The target is a D-fructose-6-phosphate amidotransferase from Pseudomonadota, possibly just one domain of it. Its site is a helical surface toward the C-terminal end, and the binder is a nanobody. All structures and binding outcomes here are computed, not measured.

Target sequence: MAAYVIAEVNVTEPKSYEEYRKLVPATLEKHGGRFLVRGGAVETKEGGWAPARIVVLEFSSMAQARNWYHSPEYQQALAIRLKTADSKVIFVEGA

Starting nanobody: EVQLVESGGGLVQPGGSLRLSCAASDYLFRAFYIGWYRQAPGKGREFVAAIYRSGGTDYADSVKGRFTISRDNSKNTVYLQMNSLRAEDTAVYYCAALSGRSDPRLYWGQGTQVTVSS

In silico complex, binder last:
């Protein structure tokens, strides 16, 4: 089953956050992940939910998503995200 | 002063057990993430196990059910209990910590050798 990483991101330091964004694609490529959504425009429909930025990643399995998340190269990028944004991140198994 | 120091490595027979320790300075012990990685000869570092500040844990599939990560807050120490060891577990084991928001960096210890051999 595919796995999805879903993040709601509130960027607090935009210039430094850009450094994080530049590092992420190479980490995904190494672990077979890809962007499905990368900060695309958001349209609120119900519930008053108006997130500033949504990211959705796809992996072929939860194991690959975990390997990516815990990889040294992603963890170095994650350090930057933790300083430059407030985030909520979940991993979701696909259908 | 910011340090991670691993200990507890050694030579063990297949099926045996070892407990690794990662002693962390106060700053790093409060990290978002403390994890164990390992590196076999000629290979890159691979993830083994992690414990988050929240108490949550993650494991690589290859070690699930055999390894347990834990923490002792009174000693600023994270442990990796390794049971049912196999030859393929032979590697240098590294502790790593992802520091908090004020100075986010990935820190590494020096490594401790684990050898599983008859």
């Amino acid at each position: 089953m595919a796995a999805y990483v879903i993040a709601e991101v509130n960027v607090t330091e935009p210039k430094s956050y850009e450094e994080y964004r530049k590092l992420v694609p190479a980490t995904l490529e190494k672990h077979g992940g890809r962007f499905l959504v990368r900060g695309g425009a958001v349209e609120t429909k119900e519930g008053g939910w108006a997130p500033a930025r949504i990211v959705v990643l796809e992996f072929s399995s939860m194991a690959q998503a975990r390997n990516w998340y815990h990889s040294p190269e992603y963890q170095q990028a994650l350090a930057i995200r933790l300083k430059t944004a407030d985030s909520k991140v979940i991993f979701v198994e696909g259908a | 002063e910011v340090q991670l120091v691993e200990s507890g490595g050694g030579l063990v027979q297949p099926g045996g057990s070892l407990r690794l320790s990662c002693a962390a300075s106060d700053y790093l012990f409060r990290a978002f993430y403390i994890g164990w990685y390992r590196q076999a000869p000629g290979k890159g570092r691979e993830f083994v196990a992690a414990i988050y500040r929240s108490g949550g844990t993650d494991y690589a599939d290859s070690v699930k059910g055999r390894f347990t990560i834990s923490r002792d807050n009174s000693k600023n120490t994270v442990y990796l209990q390794m049971n049912s060891l196999r030859a393929e577990d032979t590697a240098v084991y590294y502790c790593a910590a992802l520091s908090g928001r004020s100075d986010p960096r990935l820190y590494w210890g020096q490594g401790t050798q684990v050898t599983v051999s008859s």

Numbering is sequential along each chain and follows no antibody scheme. The site runs from target A63 to K83. The nanobody's CDR2 and framework gather around target H70, while CDR3 lies along Q75, L78, A79, L82 and K83.

The first trial makes Y33D in CDR1 and L106G in CDR3. Binder Y33 hydrogen-bonds to target H70 and rests against it and Q75, which L106 also touches. The pair is predicted to hurt binding badly. No reliable pose emerges, and either loss of bulk could be responsible.

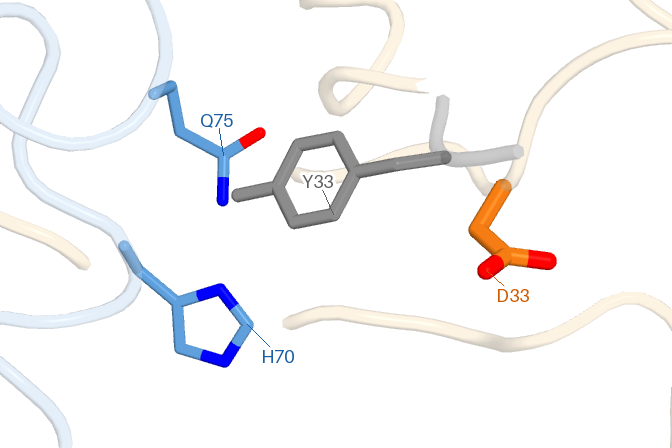
Y33D near target H70 and Q75, with the old side chain gray, the new one orange and target residues blue. In every panel, a dashed line is a polar contact in that particular model; the text goes by what most predictions agree on, which may be fewer bonds.

L106F alone replaces the leucine lying against target Q75 with an aromatic ring. Predicted affinity goes down. The model cannot place this variant with confidence, which suggests that the ring fits less well.

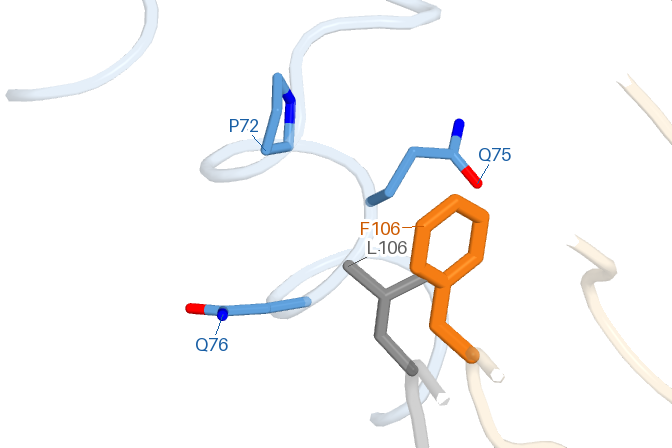
L106F with target P72, Q75 and Q76.

Y52F in CDR2 removes a hydroxyl that hydrogen-bonds to target H70. With it, R101K in CDR3 replaces an arginine that bonds to the target's L82 backbone and forms a salt bridge with D86. The binding outlook is likely positive, and both mutations are kept. F52 packs against target Y69 and H70, while K101 only grazes K83. Nonpolar packing may suit position 52, though neither mutation is tested alone.

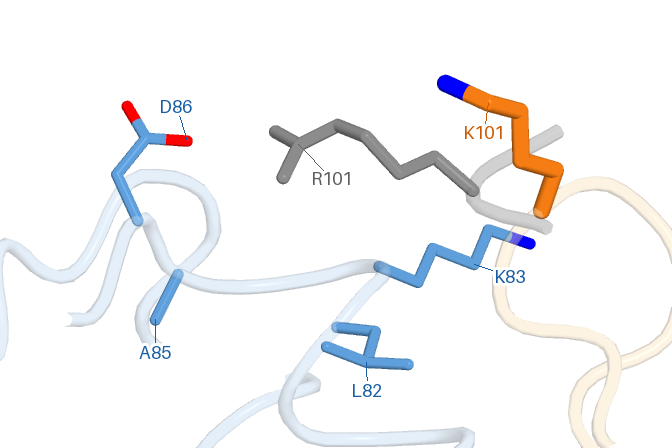
R101K with target L82, K83, A85 and D86.

S99G trims a CDR3 serine that has no lasting contact with the target. It is predicted neither to help nor to hurt binding, and is not kept. Glycine makes no steady contact either, so the side chain probably contributes little.

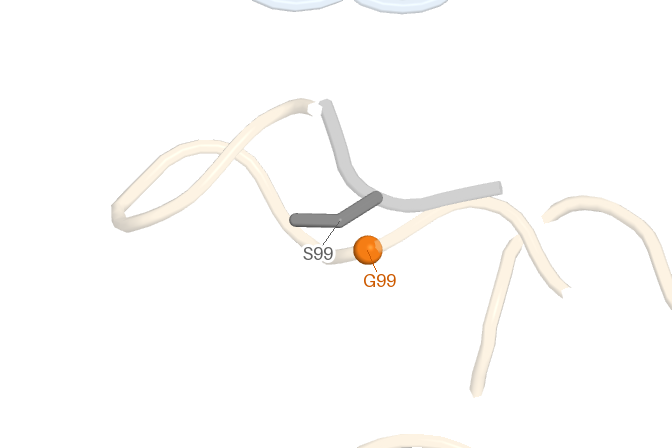
S99G, with no target residue close enough to draw.

F32I changes a CDR1 ring that leans on target L82. Computed affinity falls, so F32 stays. Isoleucine still reaches L82, but the salt bridge from binder D61 to target R66 disappears. The smaller side chain may seat the nanobody a little differently.

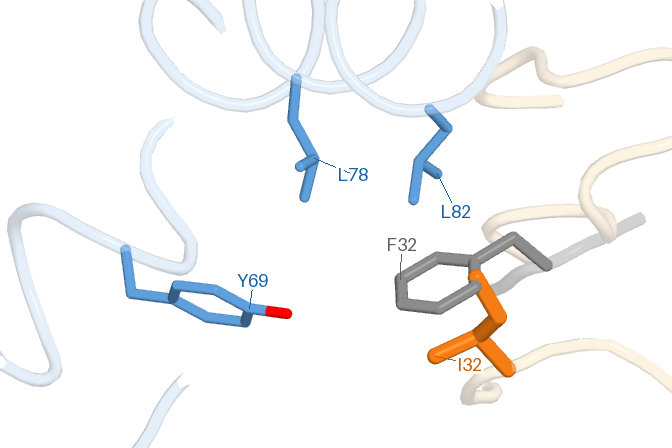
F32I with target Y69, L78 and L82.

The next trial combines D58E and L106Y. Binder D58, in CDR2, hydrogen-bonds to target H70 and packs against it and R66, while L106 meets Q75. The binding outlook is likely strongly negative, and no trustworthy pose is found. The earlier phenylalanine result casts suspicion on a ring at 106, though the longer acid at 58 may contribute.

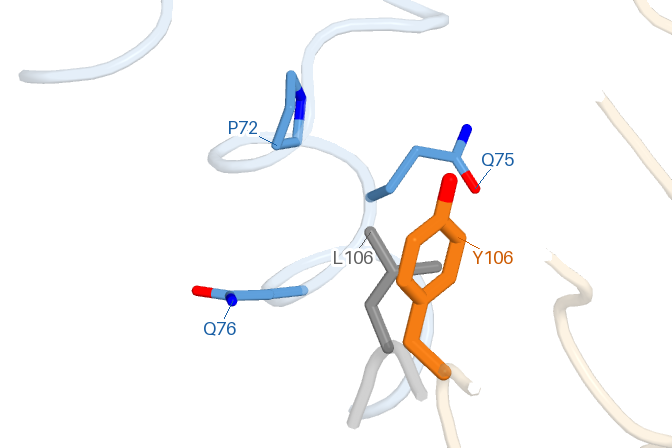
L106Y with target P72, Q75 and Q76.

L98Y is paired with S99G in CDR3. Binder L98 sits on a nonpolar patch of target L78, A79 and L82, while S99 has no stable partner. Modelled binding suffers greatly, and the complex has no dependable pose. Since S99G alone is neutral, tyrosine is the likely cause, perhaps because it is too large for the patch.

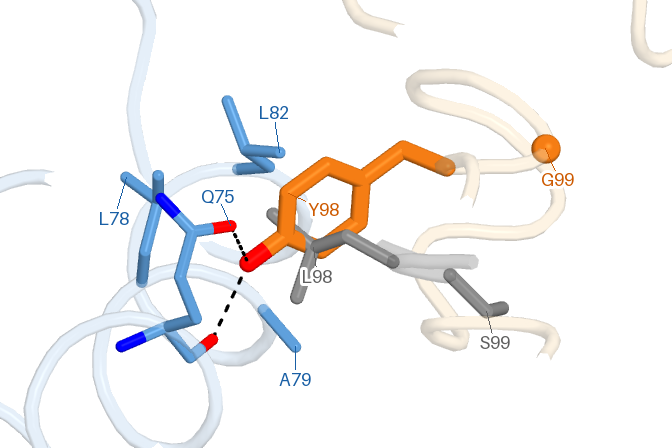
L98Y and S99G with target Q75, L78, A79 and L82.

Y33H with L98Y alters the binder's contacts with target H70 and Q75 and with that same patch. Predicted affinity drops sharply. Again the model settles on no clear arrangement. L98Y could account for this, so little can be said about histidine at 33.

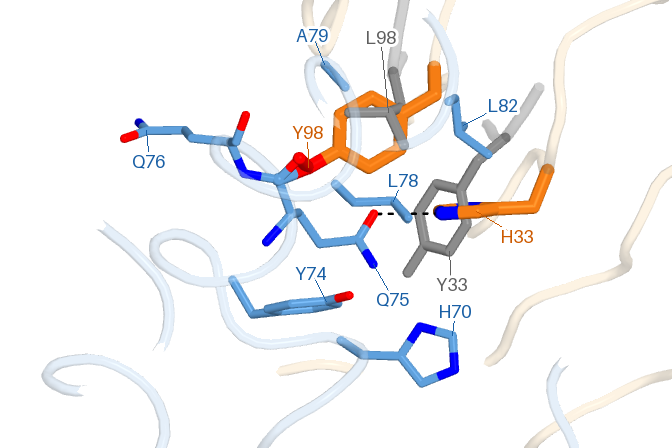
L98Y and Y33H with target H70, Y74, Q75, Q76, L78, A79 and L82.

F52I replaces the ring against target Y69 and H70, while S99A changes the uninvolved serine. The binding outlook is likely neutral, and the best design so far is unchanged. I52 keeps both partners, and binder K101 gains packing and a backbone hydrogen bond with target L82. Position 52 therefore seems to accept an aliphatic side chain too.

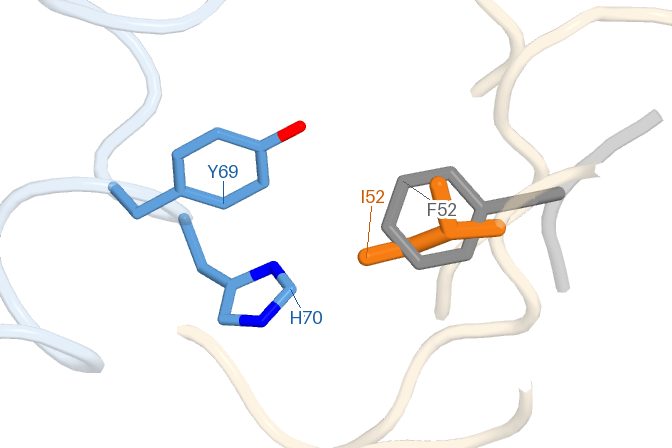
F52I with target Y69 and H70.

K101L swaps the lysine brushing target K83 for an uncharged residue. It is predicted to help binding and is carried forward. Leucine also only skims K83, so the contacts do not explain the gain. Removing a positive charge near the target's lysine is one possibility.

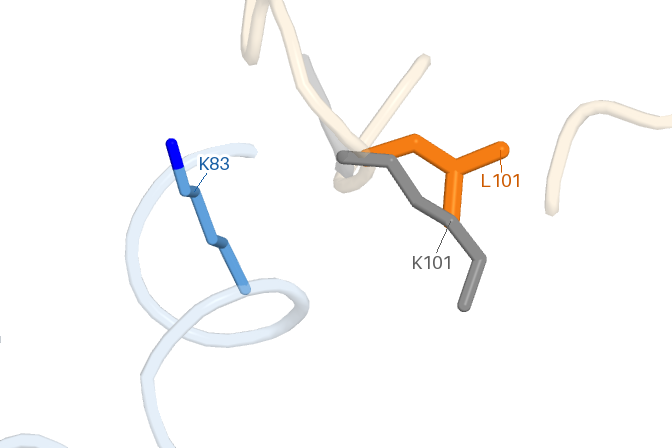
K101L with target K83.

L98V and S99N come next. In the best design so far, L98 covers target Q75, L78, A79 and L82, and S99 lightly touches A79. Expected affinity goes down steeply. V98 retains only a faint contact with Q75, and N99 has no steady one. Valine is probably too short to reach the patch, although asparagine's effect cannot be separated out.

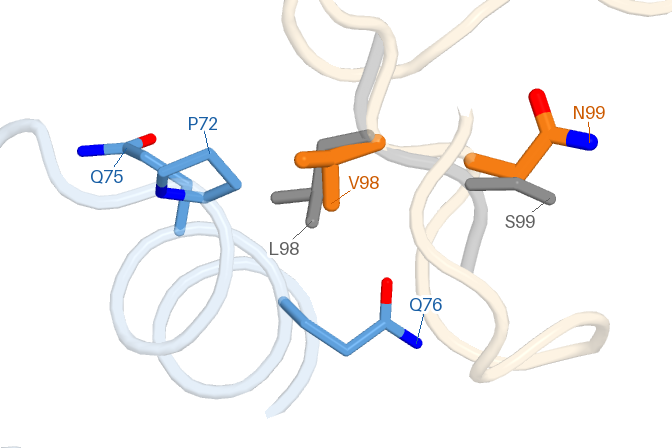
L98V and S99N with target P72, Q75 and Q76, the old binder laid onto the new pose.

Y33T and I34T alter neighbors in CDR1. Y33 bonds to target H70 and packs against it and Q75, whereas I34 has no regular target contact. The binding outlook is likely strongly positive, and both join the best design so far. T33 hydrogen-bonds to Q75, while T34 stays out of the interface. Binder F32 gains contact with target L78, A50 with H70, and D58 with R66, while L98 loses Q75 and L106 loses P72. Removing the bulky tyrosine may let the surfaces settle together, but the credit belongs to the pair.

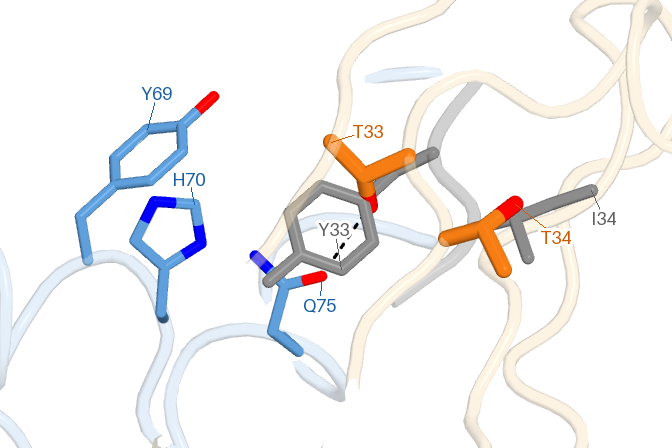
Y33T and I34T with target Y69, H70 and Q75.

Y59S shrinks a CDR2 residue that just reaches target R66, and R105G removes a CDR3 positive charge close to target K83. Together they are predicted to hurt binding severely, leaving no credible pose. The old contacts do not explain this, and either residue may support the nanobody's own shape.

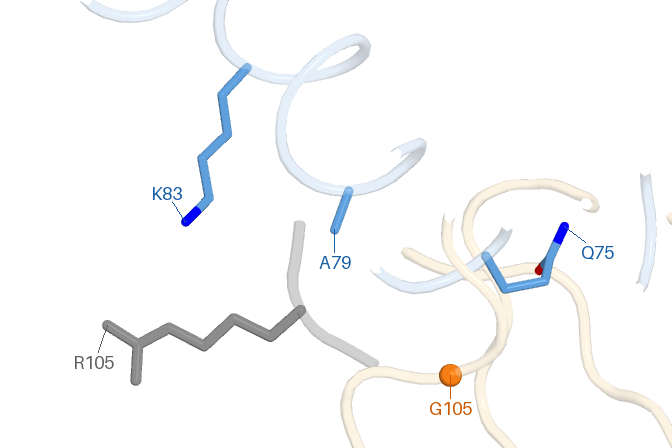
R105G with target Q75, A79 and K83, the variant laid onto the earlier design's pose.

A50L enlarges the CDR2 alanine against target H70, and P104N replaces the CDR3 proline against L82 and K83. Predicted affinity is much lower. The pose shifts, with L50 only brushing H70 and Q75, and N104 meeting target I80. Binder Y37 and F52 lose their packing on H70 and F32 loses L78, though L106 regains P72. Crowding at H70, a looser CDR3, or both could be the cause.

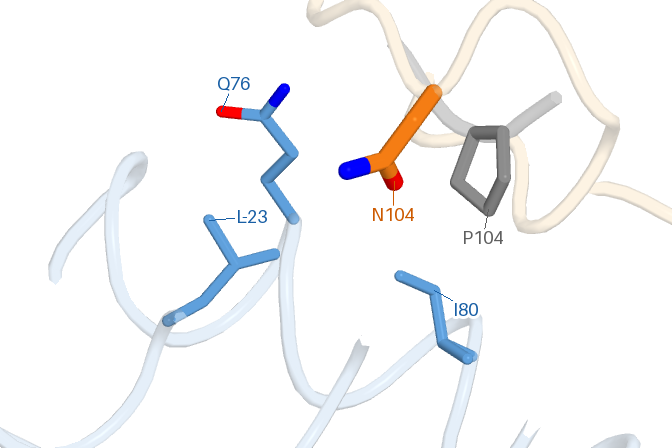
P104N with target L23, Q76 and I80, the old binder laid onto the new pose.

L106E puts an acid in place of the leucine against target Q75. The binding outlook is likely very negative, and the model finds no convincing pose. Together with the other substitutions here, this suggests a need for a medium-sized nonpolar side chain.

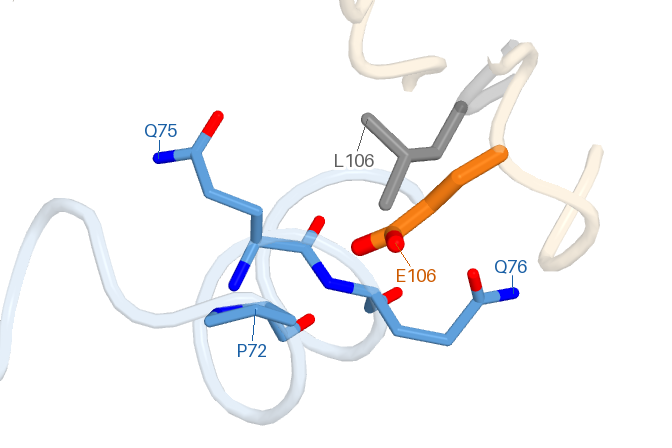
L106E with target P72, Q75 and Q76, the variant laid onto the earlier design's pose.

L101R restores arginine where leucine now has no steady target contact. Computed binding is neither helped nor hurt, so leucine stays. R101 recovers the salt bridge with target D86, perhaps offset by the cost of desolvating the charges. Positive charge alone is thus an incomplete explanation for lysine's poorer showing.

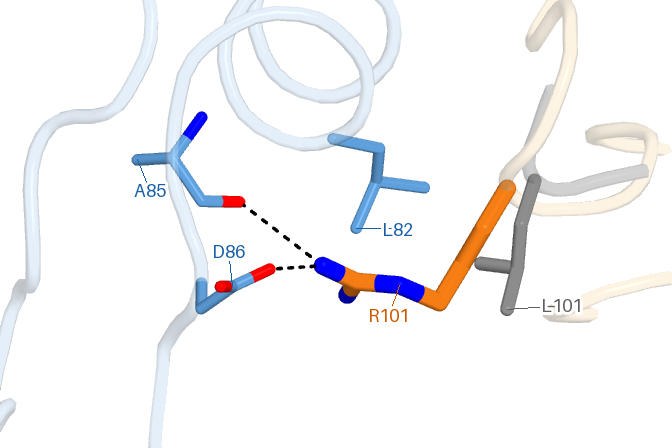
L101R with target L82, A85 and D86.

The best design overall carries Y33T, I34T, Y52F and R101L. It has a confidently modelled interface and is predicted to bind far better than the start.

Final nanobody: EVQLVESGGGLVQPGGSLRLSCAASDYLFRAFTTGWYRQAPGKGREFVAAIFRSGGTDYADSVKGRFTISRDNSKNTVYLQMNSLRAEDTAVYYCAALSGLSDPRLYWGQGTQVTVSS

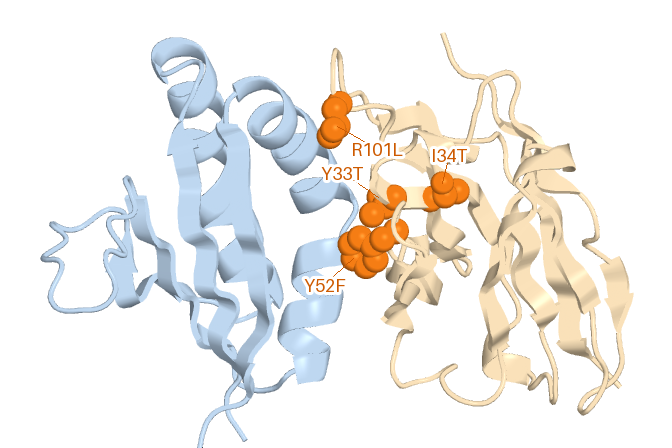
The final complex, with the target pale blue, the binder pale orange and side chains that differ from the start as orange spheres.

The predictions favor a binder that surrounds target H70 and covers the L78, A79 and L82 patch. Around H70, that means framework aromatics Y37 and F47, a small A50, a nonpolar residue at 52 and hydrogen-bonding D58, with W108 on nearby target P72. On the patch, they favor phenylalanine at 32 and leucine at 98, with P104 alongside and binder D103 pairing with target K83. Target Q75 is best served by leucine at 106 and a small hydrogen-bonding threonine at 33, tested together with T34.

Position 99 tolerates small residues, and 101 needs no salt bridge. The predictions argue against rings or an acid at 106, a larger or smaller residue at 98, and isoleucine at 32. Changes at binder positions 50, 58, 59, 104 and 105 also call for caution, though they fare poorly only as members of pairs.